# Substitutions in a minibinder against an Exiguobacterium DUF1878 domain-containing protein

Target sequence: MQKELELLKYQITLLKQMVNIDEMPFNDFLIDHDISKEQHKWIIDVMKILNYRFSYVKDSTDDYYNSVTDQFLEDYQFTGIDFNQFFEIKLPTFKEFDAVISKNLPADMENLYILTVMKNQKMFKELCTHLIDDSKN

Starting binder: MLTEKQRKIVAALEKVIETGDKSEAFDVIYSDDEGGELFPVVDQFDEMFLDGDFSAEAVRELIELVKSA

Backbone model:
């Protein structure tokens, strides 16, 4: 078991040398910080909610958003976190992002860096730009 | 009849099949102007990303979903 784990870690190191990490900085972050698939999904799901809010802050909600928040609750109700305010259609803030996302990530995670690497990988670019700018307040 | 946004997404996904380059697909699929209408496309793309499954078969299935939206 220990020998197999060490071999896999070495093989991952070799595979990282074979790829262009400048094009996939978010994936590089996931690898370097030992982010699990569940934590990866958590990051994506949080950003999807915030991106939907960011896109529709000027418009009324629709049935798609209700289905998105229902699925989010189904996936994360086990955490015991109260998501009621998180689903409100208001312009997202960095403080809100930082507080929510860190609940299911490793301690001492630099959450501003998550936004930077996602933006550089073209994931949620406009939302990431907004949250990074808001972090300077 | 495909919208310009749908055409851009299909072209980006065809590039994934041809070259493996996903950068344009990330850009056009995760844009902030596609929240409601193309959410099923975003949701399936997320699952492919989480599973690391960008096989030609999986990408073509996503292309058909885009065309039917």
């Amino acid at each position: 078991m220990q020998k197999e784990l060490e071999l896999l870690k070495y093989q991952i190191t070799l595979l990282k040398q074979m790829v262009n990490i400048d094009e996939m900085p978010f994936n590089d972050f996931l690898i370097d910080h030992d982010i699990s698939k569940e934590q990866h999904k958590w990051i994506i799901d949080v950003m999807k909610i915030l991106n939907y809010r960011f896109s529709y802050v000027k418009d009324s909600t629709d049935d798609y958003y209700n289905s998105v928040t229902d699925q989010f609750l189904e996936d994360y109700q086990f955490t015991g976190i109260d998501f009621n305010q998180f689903f409100e259609i208001k312009l997202p803030t960095f403080k809100e992002f930082d507080a929510v996302i860190s609940k299911n990530l490793p301690a001492d995670m630099e959450n501003l860096y998550i936004l930077t690497v996602m933006k550089n990988q073209k994931m949620f670019k406009e939302l990431c730009t907004h949250l990074i700018d808001d972090s300077k307040n | 009849m495909l919208t310009e946004k749908q055409r851009k997404i299909v072209a980006a996904l065809e590039k994934v099949i041809e070259t493996g380059d996903k950068s344009e697909a990330f850009d056009v699929i995760y844009s902030d102007d596609e929240g409601g209408e193309l959410f099923p496309v975003v949701d399936q793309f997320d699952e492919m990303f989480l599973d690391g499954d960008f096989s030609a078969e999986a990408v073509r299935e996503l292309i058909e979903l885009v065309k039917s939206a």

All structures and binding changes described here come from computational prediction, and none has been measured.

## Trial 1: p.Phe26Leu, p.Asp32Gly and p.Glu37Ser

What happens when three side chains shrink in the starting binder, our first working design? Its Phe26 rests against target Met24, Lys122 and Met123, Asp32 meets target Phe54 and the like-charged Glu126, and Glu37 grazes target Tyr64.

The variant is predicted to bind more weakly. Leu26 keeps only Lys122, Gly32 and Ser37 touch little or nothing, and the binder shifts, loosening the contacts of its Phe49. Lost packing is a plausible cause, though no single substitution can be blamed.

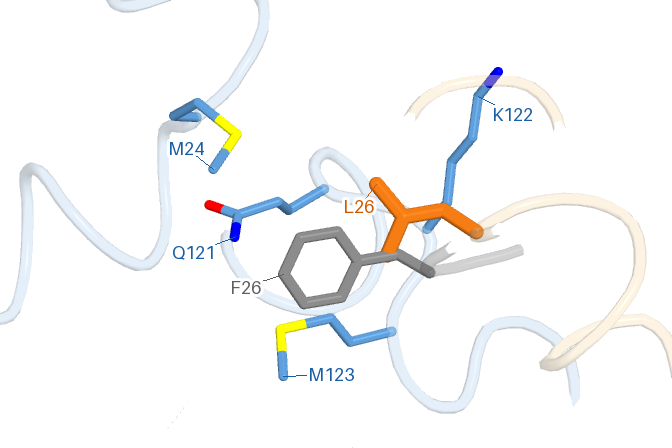
Binder p.Phe26Leu beside target Met24, Lys122 and Met123, with the old side chain gray, the new one orange and target residues blue. Dashes in these pictures mark polar contacts in a single prediction; the text goes by what most predictions agree on, which may be fewer bonds.

## Trial 2: p.Asp51Leu

What does leucine do in place of binder Asp51, which forms a salt bridge from helix 3 to target Lys37?

Predicted binding is reduced. Leu51 only brushes the lysine, and a hydrocarbon side chain cannot replace the charge pairing, which probably explains the loss.

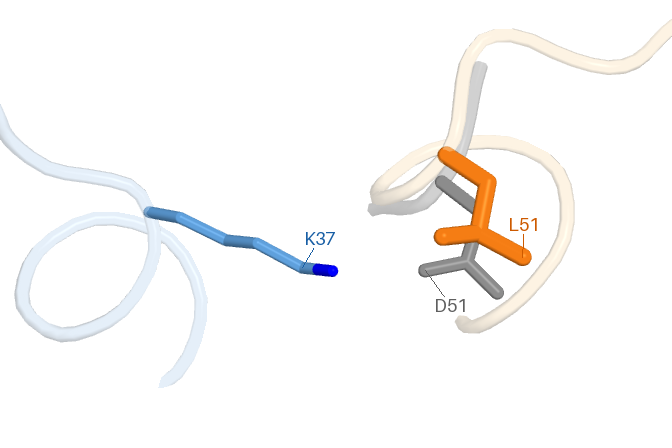
Binder p.Asp51Leu beside target Lys37.

## Trial 3: p.Phe49Tyr

How does an added hydroxyl affect binder Phe49, whose ring in helix 3 sits against target Phe26, Asn27, His40 and Met123?

It is predicted to boost binding, and this variant becomes the working design. Tyr49 still packs against Asn27, His40 and Met123, and now hydrogen-bonds to target Asn27 and Gln121. Elsewhere, binder Asp32 gains hydrogen bonds to target Ser55 and Glu126. Tyrosine likely suits this partly polar site by combining a broad ring with a hydrogen-bonding tip.

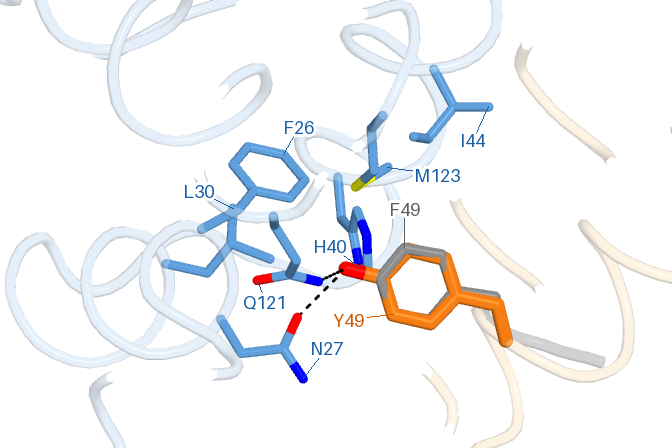
Binder p.Phe49Tyr among target Phe26, Asn27, His40, Gln121 and Met123.

## Trial 4: p.Thr19Asp and p.Tyr49Asn

What follows from aspartate at binder Thr19, which has no lasting target contact, and asparagine at Tyr49, which hydrogen-bonds to target Asn27 and Gln121?

Predicted binding is sharply reduced, and the binder cannot be placed reliably. Asparagine can hydrogen-bond but lacks tyrosine's reach and packing surface. That is the likelier problem, although Asp19 could also disturb helix 1.

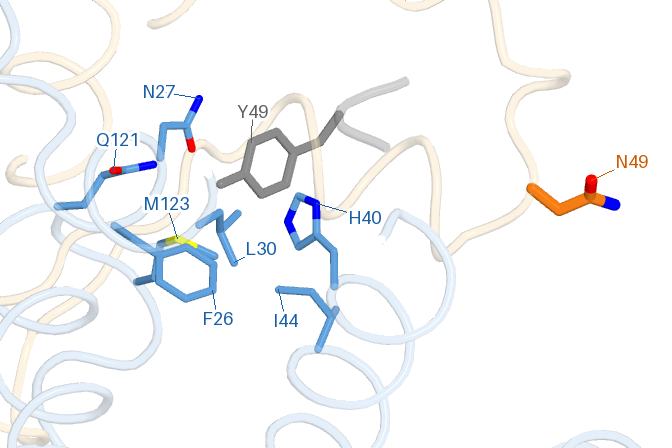
Binder p.Tyr49Asn, overlaid on the earlier design's pose, near target Asn27, His40, Gln121 and Met123.

## Trial 5: p.Asp46Tyr and p.Tyr49Leu

What if helix 3 carries its tyrosine at position 46, with leucine at 49? Binder Asp46 pairs with target Lys48, while Tyr49 lies against target Asn27, His40 and Met123.

This variant is predicted to bind much more weakly. Tyr46 packs against target Ile44, Lys48 and Phe124, but the salt bridge is gone and Leu49 hardly reaches His40 and Met123. The new ring apparently cannot make up for those losses.

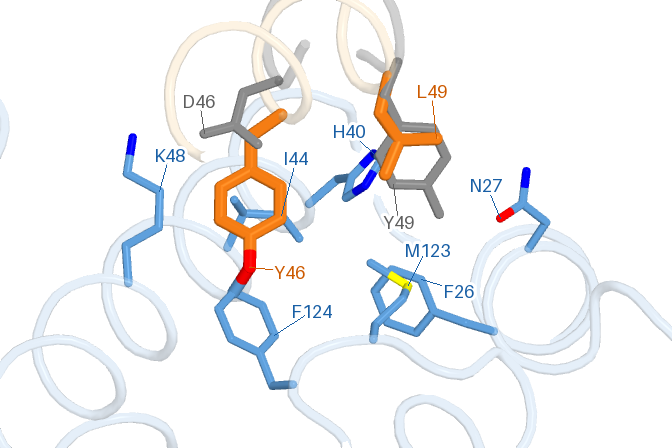
Binder p.Asp46Tyr and p.Tyr49Leu near target Asn27, His40, Ile44, Lys48, Met123 and Phe124.

## Trial 6: p.Phe26His and p.Tyr30Gln

How does helix 2 respond to more polar side chains? Binder Phe26 covers target Met24, Lys122 and Met123, and Tyr30 covers target Met123 and Phe124.

The pair is predicted to diminish binding greatly, leaving no trustworthy model of the complex. This largely nonpolar patch probably needs hydrophobic partners, though the two substitutions cannot be judged separately.

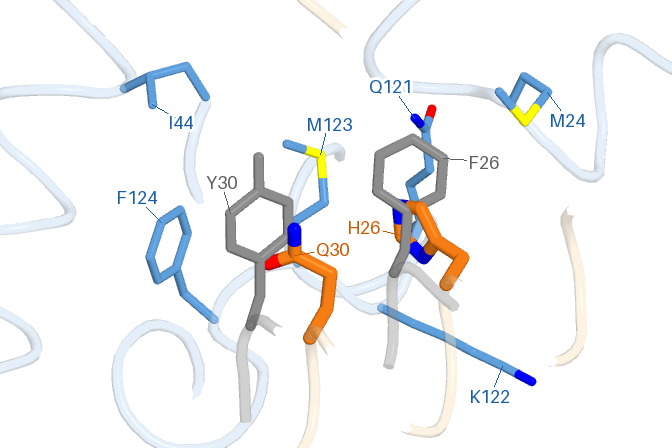
Binder p.Phe26His and p.Tyr30Gln near target Met24, Lys122, Met123 and Phe124.

## Trial 7: p.Phe39Met and p.Tyr49Thr

What comes of exchanging two rings in helix 3 for methionine and threonine? Binder Phe39 now leans on target Tyr52 and Tyr64, and Tyr49 occupies the site around target Asn27 and His40.

Predicted binding is reduced. Met39 still packs, against target Tyr52 and Val68, whereas Thr49 just skims His40. The vacated tyrosine site seems the more likely cause.

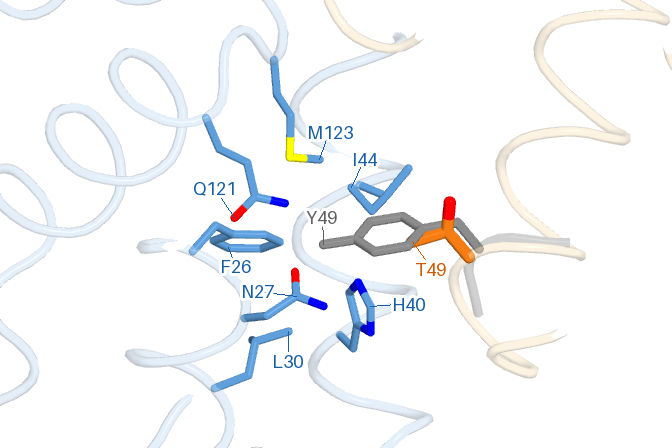
Binder p.Tyr49Thr near target Asn27, His40, Gln121 and Met123.

## Trial 8: p.Ser23Asp, p.Asp27His and p.Ser31Ala

What is the effect of moving a negative charge along helix 2 while trimming the next loop's serine? Binder Ser23 touches target Lys122, Asp27 forms a salt bridge with target Lys125, and Ser31 lightly meets target Asn51 and Glu126.

The result is predicted to bind more weakly. Asp23 pairs with Lys122, but His27 loses Lys125, and Ala31 makes little contact. An acid may be worth more at 27 than at 23, although binder Asp32 also loses its backbone hydrogen bond with target Glu126.

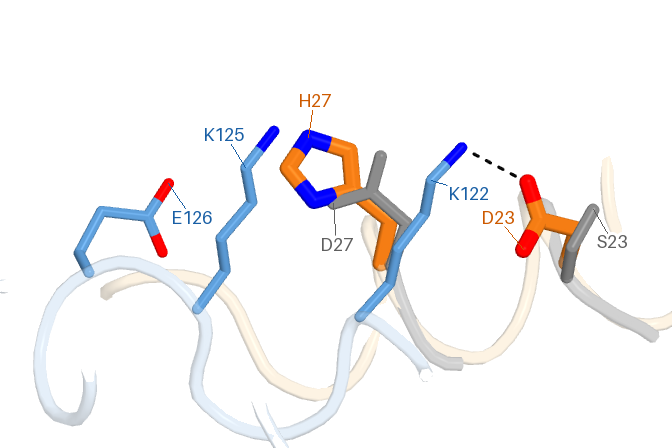
Binder p.Ser23Asp and p.Asp27His beside target Lys122, Lys125 and Glu126.

## Trial 9: p.Tyr49Arg and p.Leu50Met

How do long, flexible side chains fare at binder Tyr49, beside target Asn27 and His40, and Leu50, which rests on target His40 and Lys41?

Predicted binding is severely reduced, and no dependable pose emerges. Arginine removes the ring and brings positive charge toward a helix already carrying target Lys37 and Lys41, which may be unfavorable. Methionine's share is unknown.

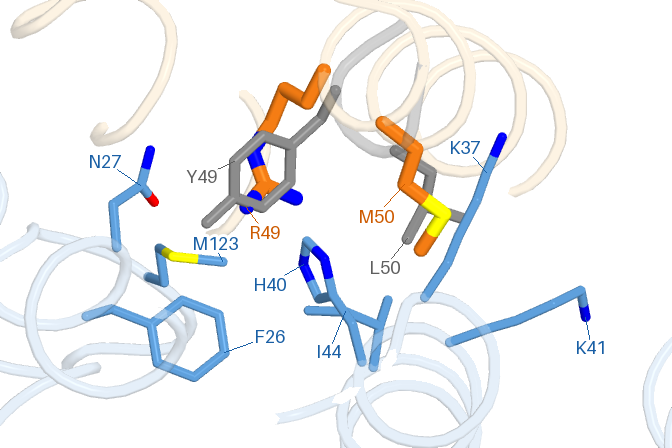
Binder p.Tyr49Arg and p.Leu50Met near target Asn27, Lys37, His40 and Lys41.

## Trial 10: p.Asp43Tyr, p.Tyr49His and p.Asp51Gln

What if helix 3 exchanges two acids for neutral residues and takes histidine at 49? Binder Asp43 and Asp51 pair with target Lys48 and Lys37 respectively, and Tyr49 bonds to target Asn27 and Gln121.

Together these are predicted to diminish binding drastically, and the binder's placement becomes uncertain. Neither replacement for the acids can form a salt bridge, which probably compounds any cost of the smaller ring.

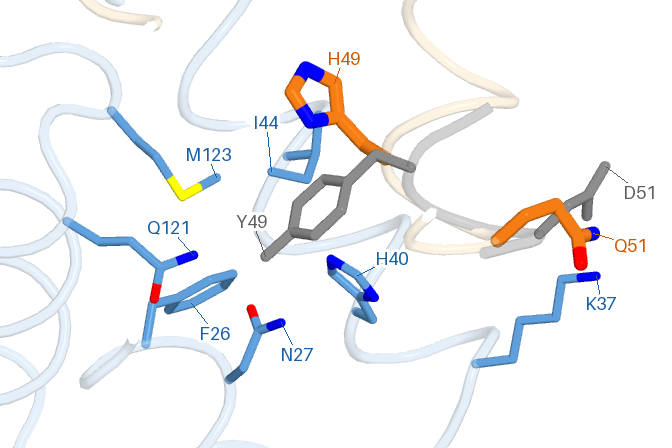
Binder p.Tyr49His and p.Asp51Gln near target Asn27, Lys37, His40 and Gln121.

## Trial 11: p.Asp32Asn and p.Tyr49His

How does histidine at 49 behave alongside asparagine at 32? Binder Tyr49 bonds to target Asn27 and Gln121, while loop residue Asp32 contacts target Phe54, Ser55 and Glu126.

The variant is predicted to bind more weakly. His49 preserves the ring packing and the Asn27 bond, but misses Gln121. Asn32 hydrogen-bonds to target Asn51 and Ser55 while giving up Phe54 and Glu126. Either change could be responsible, and the milder decline suggests that histidine alone does not explain trial 10.

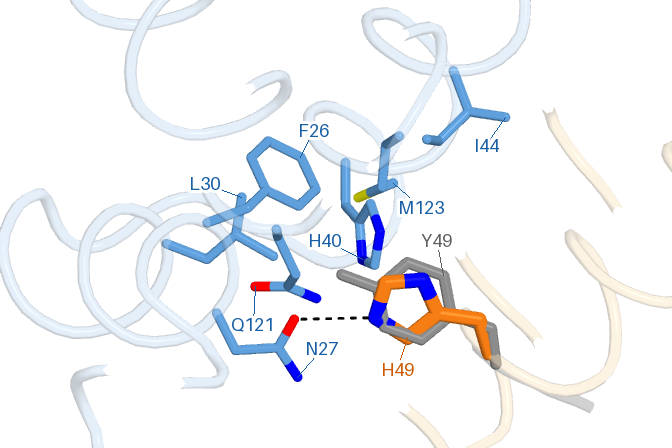
Binder p.Tyr49His among target Phe26, Asn27, His40, Gln121 and Met123.

## Trial 12: p.Lys22Leu, p.Asp27Glu and p.Asp32Pro

What do leucine, a longer acid and proline bring to helix 2 and its following loop? Binder Lys22 has no stable target contact, Asp27 pairs with target Lys125, and Asp32 lies against target Phe54, Ser55 and Glu126.

Predicted binding is improved, and all three substitutions enter the working design. Glu27 forms salt bridges with target Lys122 and Lys125, and its backbone hydrogen-bonds to that of Lys122. Pro32 retains the loop's packing, while Leu22 grazes target Met24. Glutamate's reach may help, as may proline's rigidity and lack of charge beside Glu126, but their contributions are not isolated.

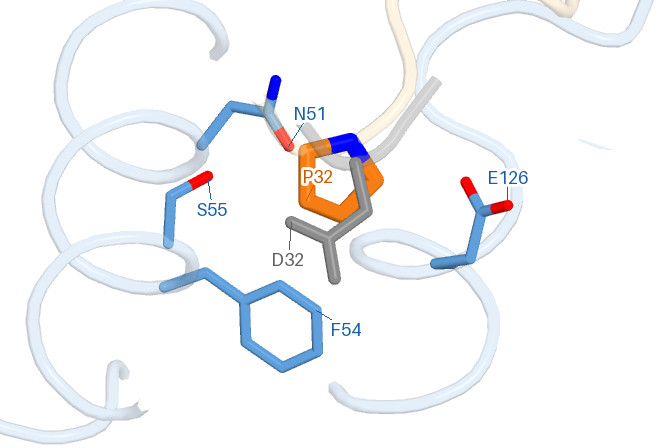
Binder p.Asp32Pro beside target Asn51, Phe54, Ser55 and Glu126.

## Trial 13: p.Phe26Tyr and p.Glu37Gln

What does a hydroxyl do on binder Phe26, now against target Met24, Gln121 and Met123, when Glu37, against target Tyr64, also loses its charge?

The combination is predicted to diminish binding. Tyr26 keeps its packing and adds target Lys122, but Gln37 slips from Tyr64, and binder Tyr49 loses its bond to Gln121. The hydroxyl gains no hydrogen bond to the target, so it may be poorly accommodated, though Gln37 could equally matter.

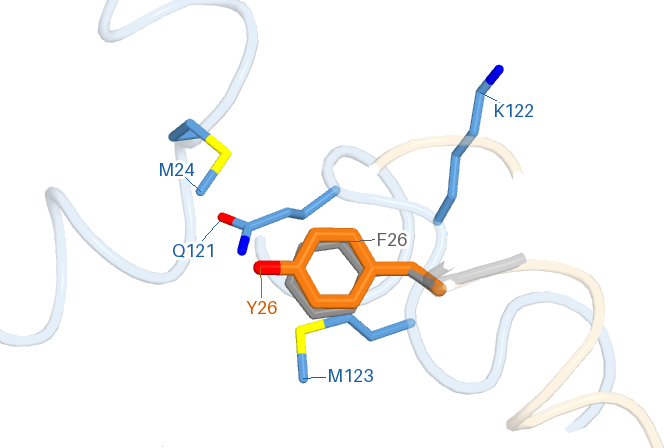
Binder p.Phe26Tyr beside target Met24, Gln121, Lys122 and Met123.

## Trial 14: p.Gly36Ala and p.Leu50Asp

What happens with alanine at binder Gly36, a loop residue just touching target Tyr52 and Tyr64, and aspartate at Leu50, against target His40 and Lys41?

The variant is predicted to bind far more weakly and has no reliable docked position. Despite the nearby lysine, aspartate may be a poor substitute for leucine's nonpolar surface. Alanine could also strain a loop that relies on glycine's flexibility.

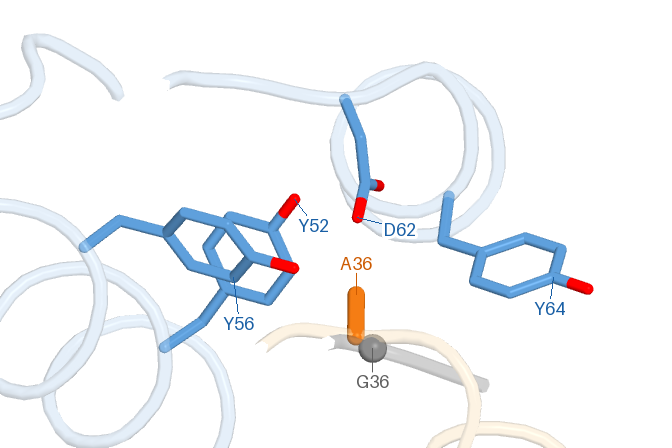
Binder p.Gly36Ala near target Tyr52, Tyr56, Asp62 and Tyr64.

## Trial 15: p.Ser31Asn

How does a larger polar group affect binder Ser31, which only skims target Asn51 and Glu126?

Predicted binding is reduced. Asn31 hydrogen-bonds to the backbone of target Lys122, Phe124 and Lys125, but the binder shifts. Its Tyr30 loses a backbone bond with target Asn51, and Pro32 leaves target Phe54 and Glu126. The new bonds seem to come at the expense of the surrounding fit.

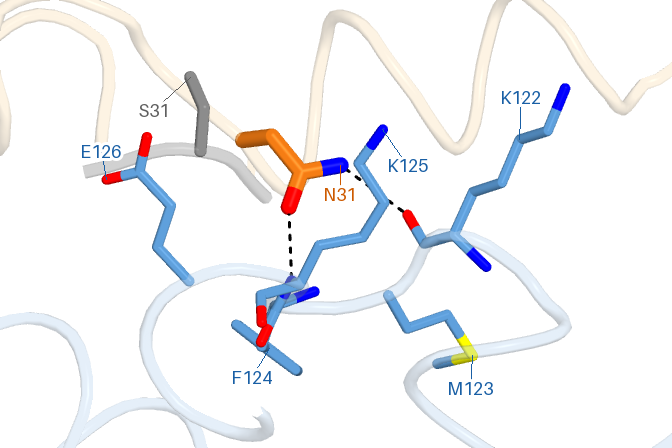
Binder p.Ser31Asn beside target Lys122, Phe124, Lys125 and Glu126.

## Trial 16: p.Leu50Tyr

What does an aromatic ring do at binder Leu50, which packs against target His40 and Lys41?

It is predicted to diminish binding substantially. Tyr50 touches the same residues, so those contacts do not explain the drop, but the binder adopts a different pose. Perhaps the ring fits poorly in the original arrangement. The variants with methionine or aspartate here also fared badly, consistent with a preference for leucine's shape.

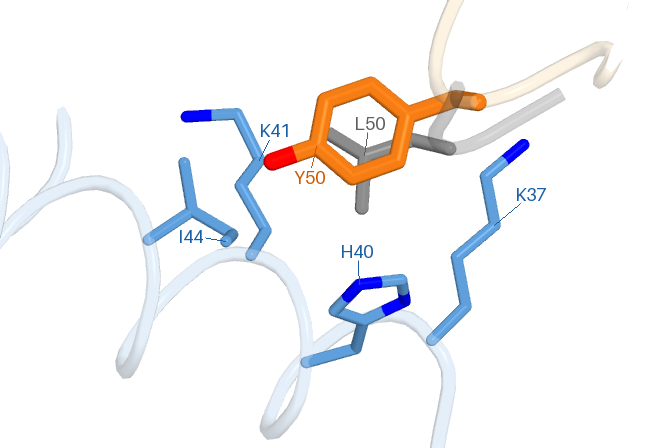
Binder p.Leu50Tyr beside target Lys37, His40, Lys41 and Ile44.

## Trial 17: p.Phe39Val and p.Asp46Ser

What follows from two smaller side chains in helix 3? Binder Phe39 currently touches target Lys48 and Val68, and Asp46 forms a salt bridge with that lysine.

This variant is predicted to bind more tightly and becomes the working design. Val39 nestles against target Tyr52, Tyr64 and Val68, while Ser46 makes only faint contact. Binder Tyr49 gains a hydrogen bond to target His40 and packing against Ile44. The smaller residues may let the helix settle better, with binder Asp43 still pairing with Lys48, but neither can be credited alone.

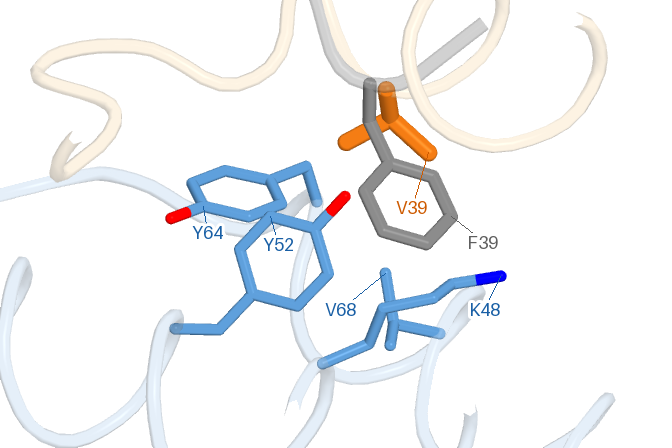
Binder p.Phe39Val among target Lys48, Tyr52, Tyr64 and Val68.

## Trial 18: p.Phe26Ile

How does a branched hydrophobic residue compare with binder Phe26, which spans target Met24, Gln121 and Met123?

Predicted binding is greatly reduced. Ile26 reaches only Met123. Binder Glu27 also loses its backbone bond to target Lys122, and Tyr49 loses its newly gained contacts. Hydrophobicity alone appears insufficient, and the flat ring probably helps seat the wider interface.

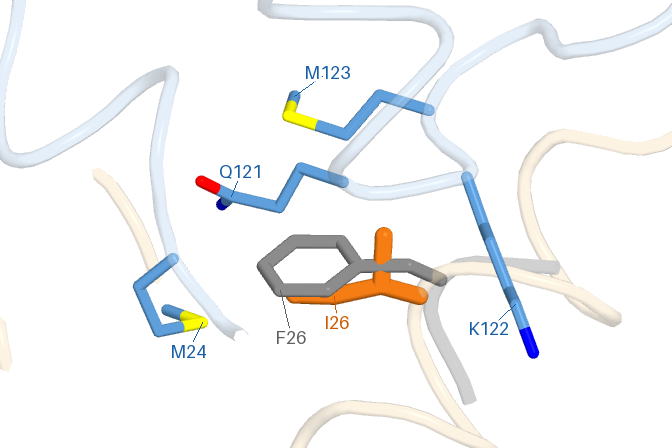
Binder p.Phe26Ile near target Met24, Gln121, Lys122 and Met123.

## Trial 19: p.Glu27His

What does histidine change at binder Glu27, which pairs with target Lys122 and Lys125?

The binder is predicted to bind more weakly. His27 keeps the backbone hydrogen bond to Lys122 but loses the salt bridges, and new backbone bonds from the binder's loop to target Tyr56 do not compensate. As in trial 8, this site seems to prefer a negative charge.

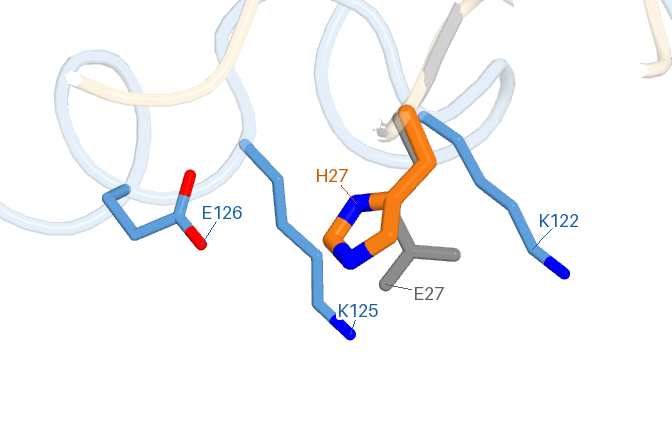
Binder p.Glu27His beside target Lys122, Lys125 and Glu126.

## The final design and what the target favors

The best design overall comes from trial 17 and carries p.Lys22Leu, p.Asp27Glu, p.Asp32Pro, p.Phe39Val, p.Asp46Ser and p.Phe49Tyr. It is predicted to bind much more tightly than the starting binder, with a confidently modelled interface.

Final binder: MLTEKQRKIVAALEKVIETGDLSEAFEVIYSPDEGGELVPVVDQFSEMYLDGDFSAEAVRELIELVKSA

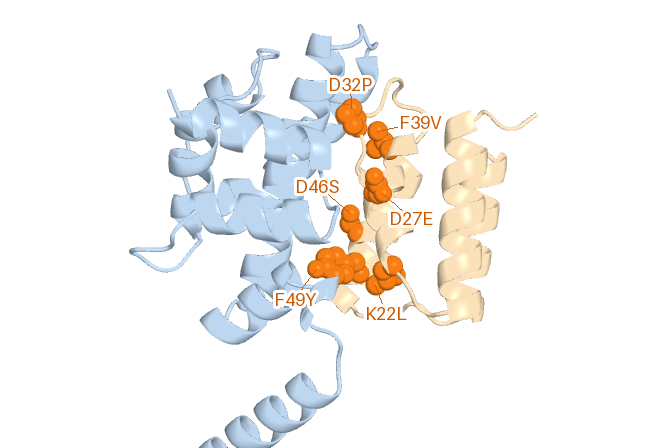
The whole final complex, with the target pale blue, the binder pale orange and side chains that differ from the start as orange spheres.

The predictions favor aromatic anchors around target Met123. Binder position 49 does best with tyrosine, which both packs and hydrogen-bonds near target Asn27 and His40. Position 26 favors phenylalanine across target Met24, Gln121 and Met123. Binder Tyr30 covers target Met123 and Phe124, although it is never varied alone.

They also favor acids facing the target's lysines: binder Glu27 at Lys122 and Lys125, Asp51 at Lys37 and, on less direct evidence, Asp43 at Lys48. Compact nonpolar residues complete the interface, with binder Leu50 against target His40 and Lys41, Val39 against Tyr52, Tyr64 and Val68, and Pro32 against Phe54. Support for the last two comes only from combined substitutions.

The predictions argue against removing the rings at binder positions 26 and 49, neutralizing 27 or 51, putting a bulky ring at 50, or adding hydrogen bonds at 31 that displace the neighboring contacts.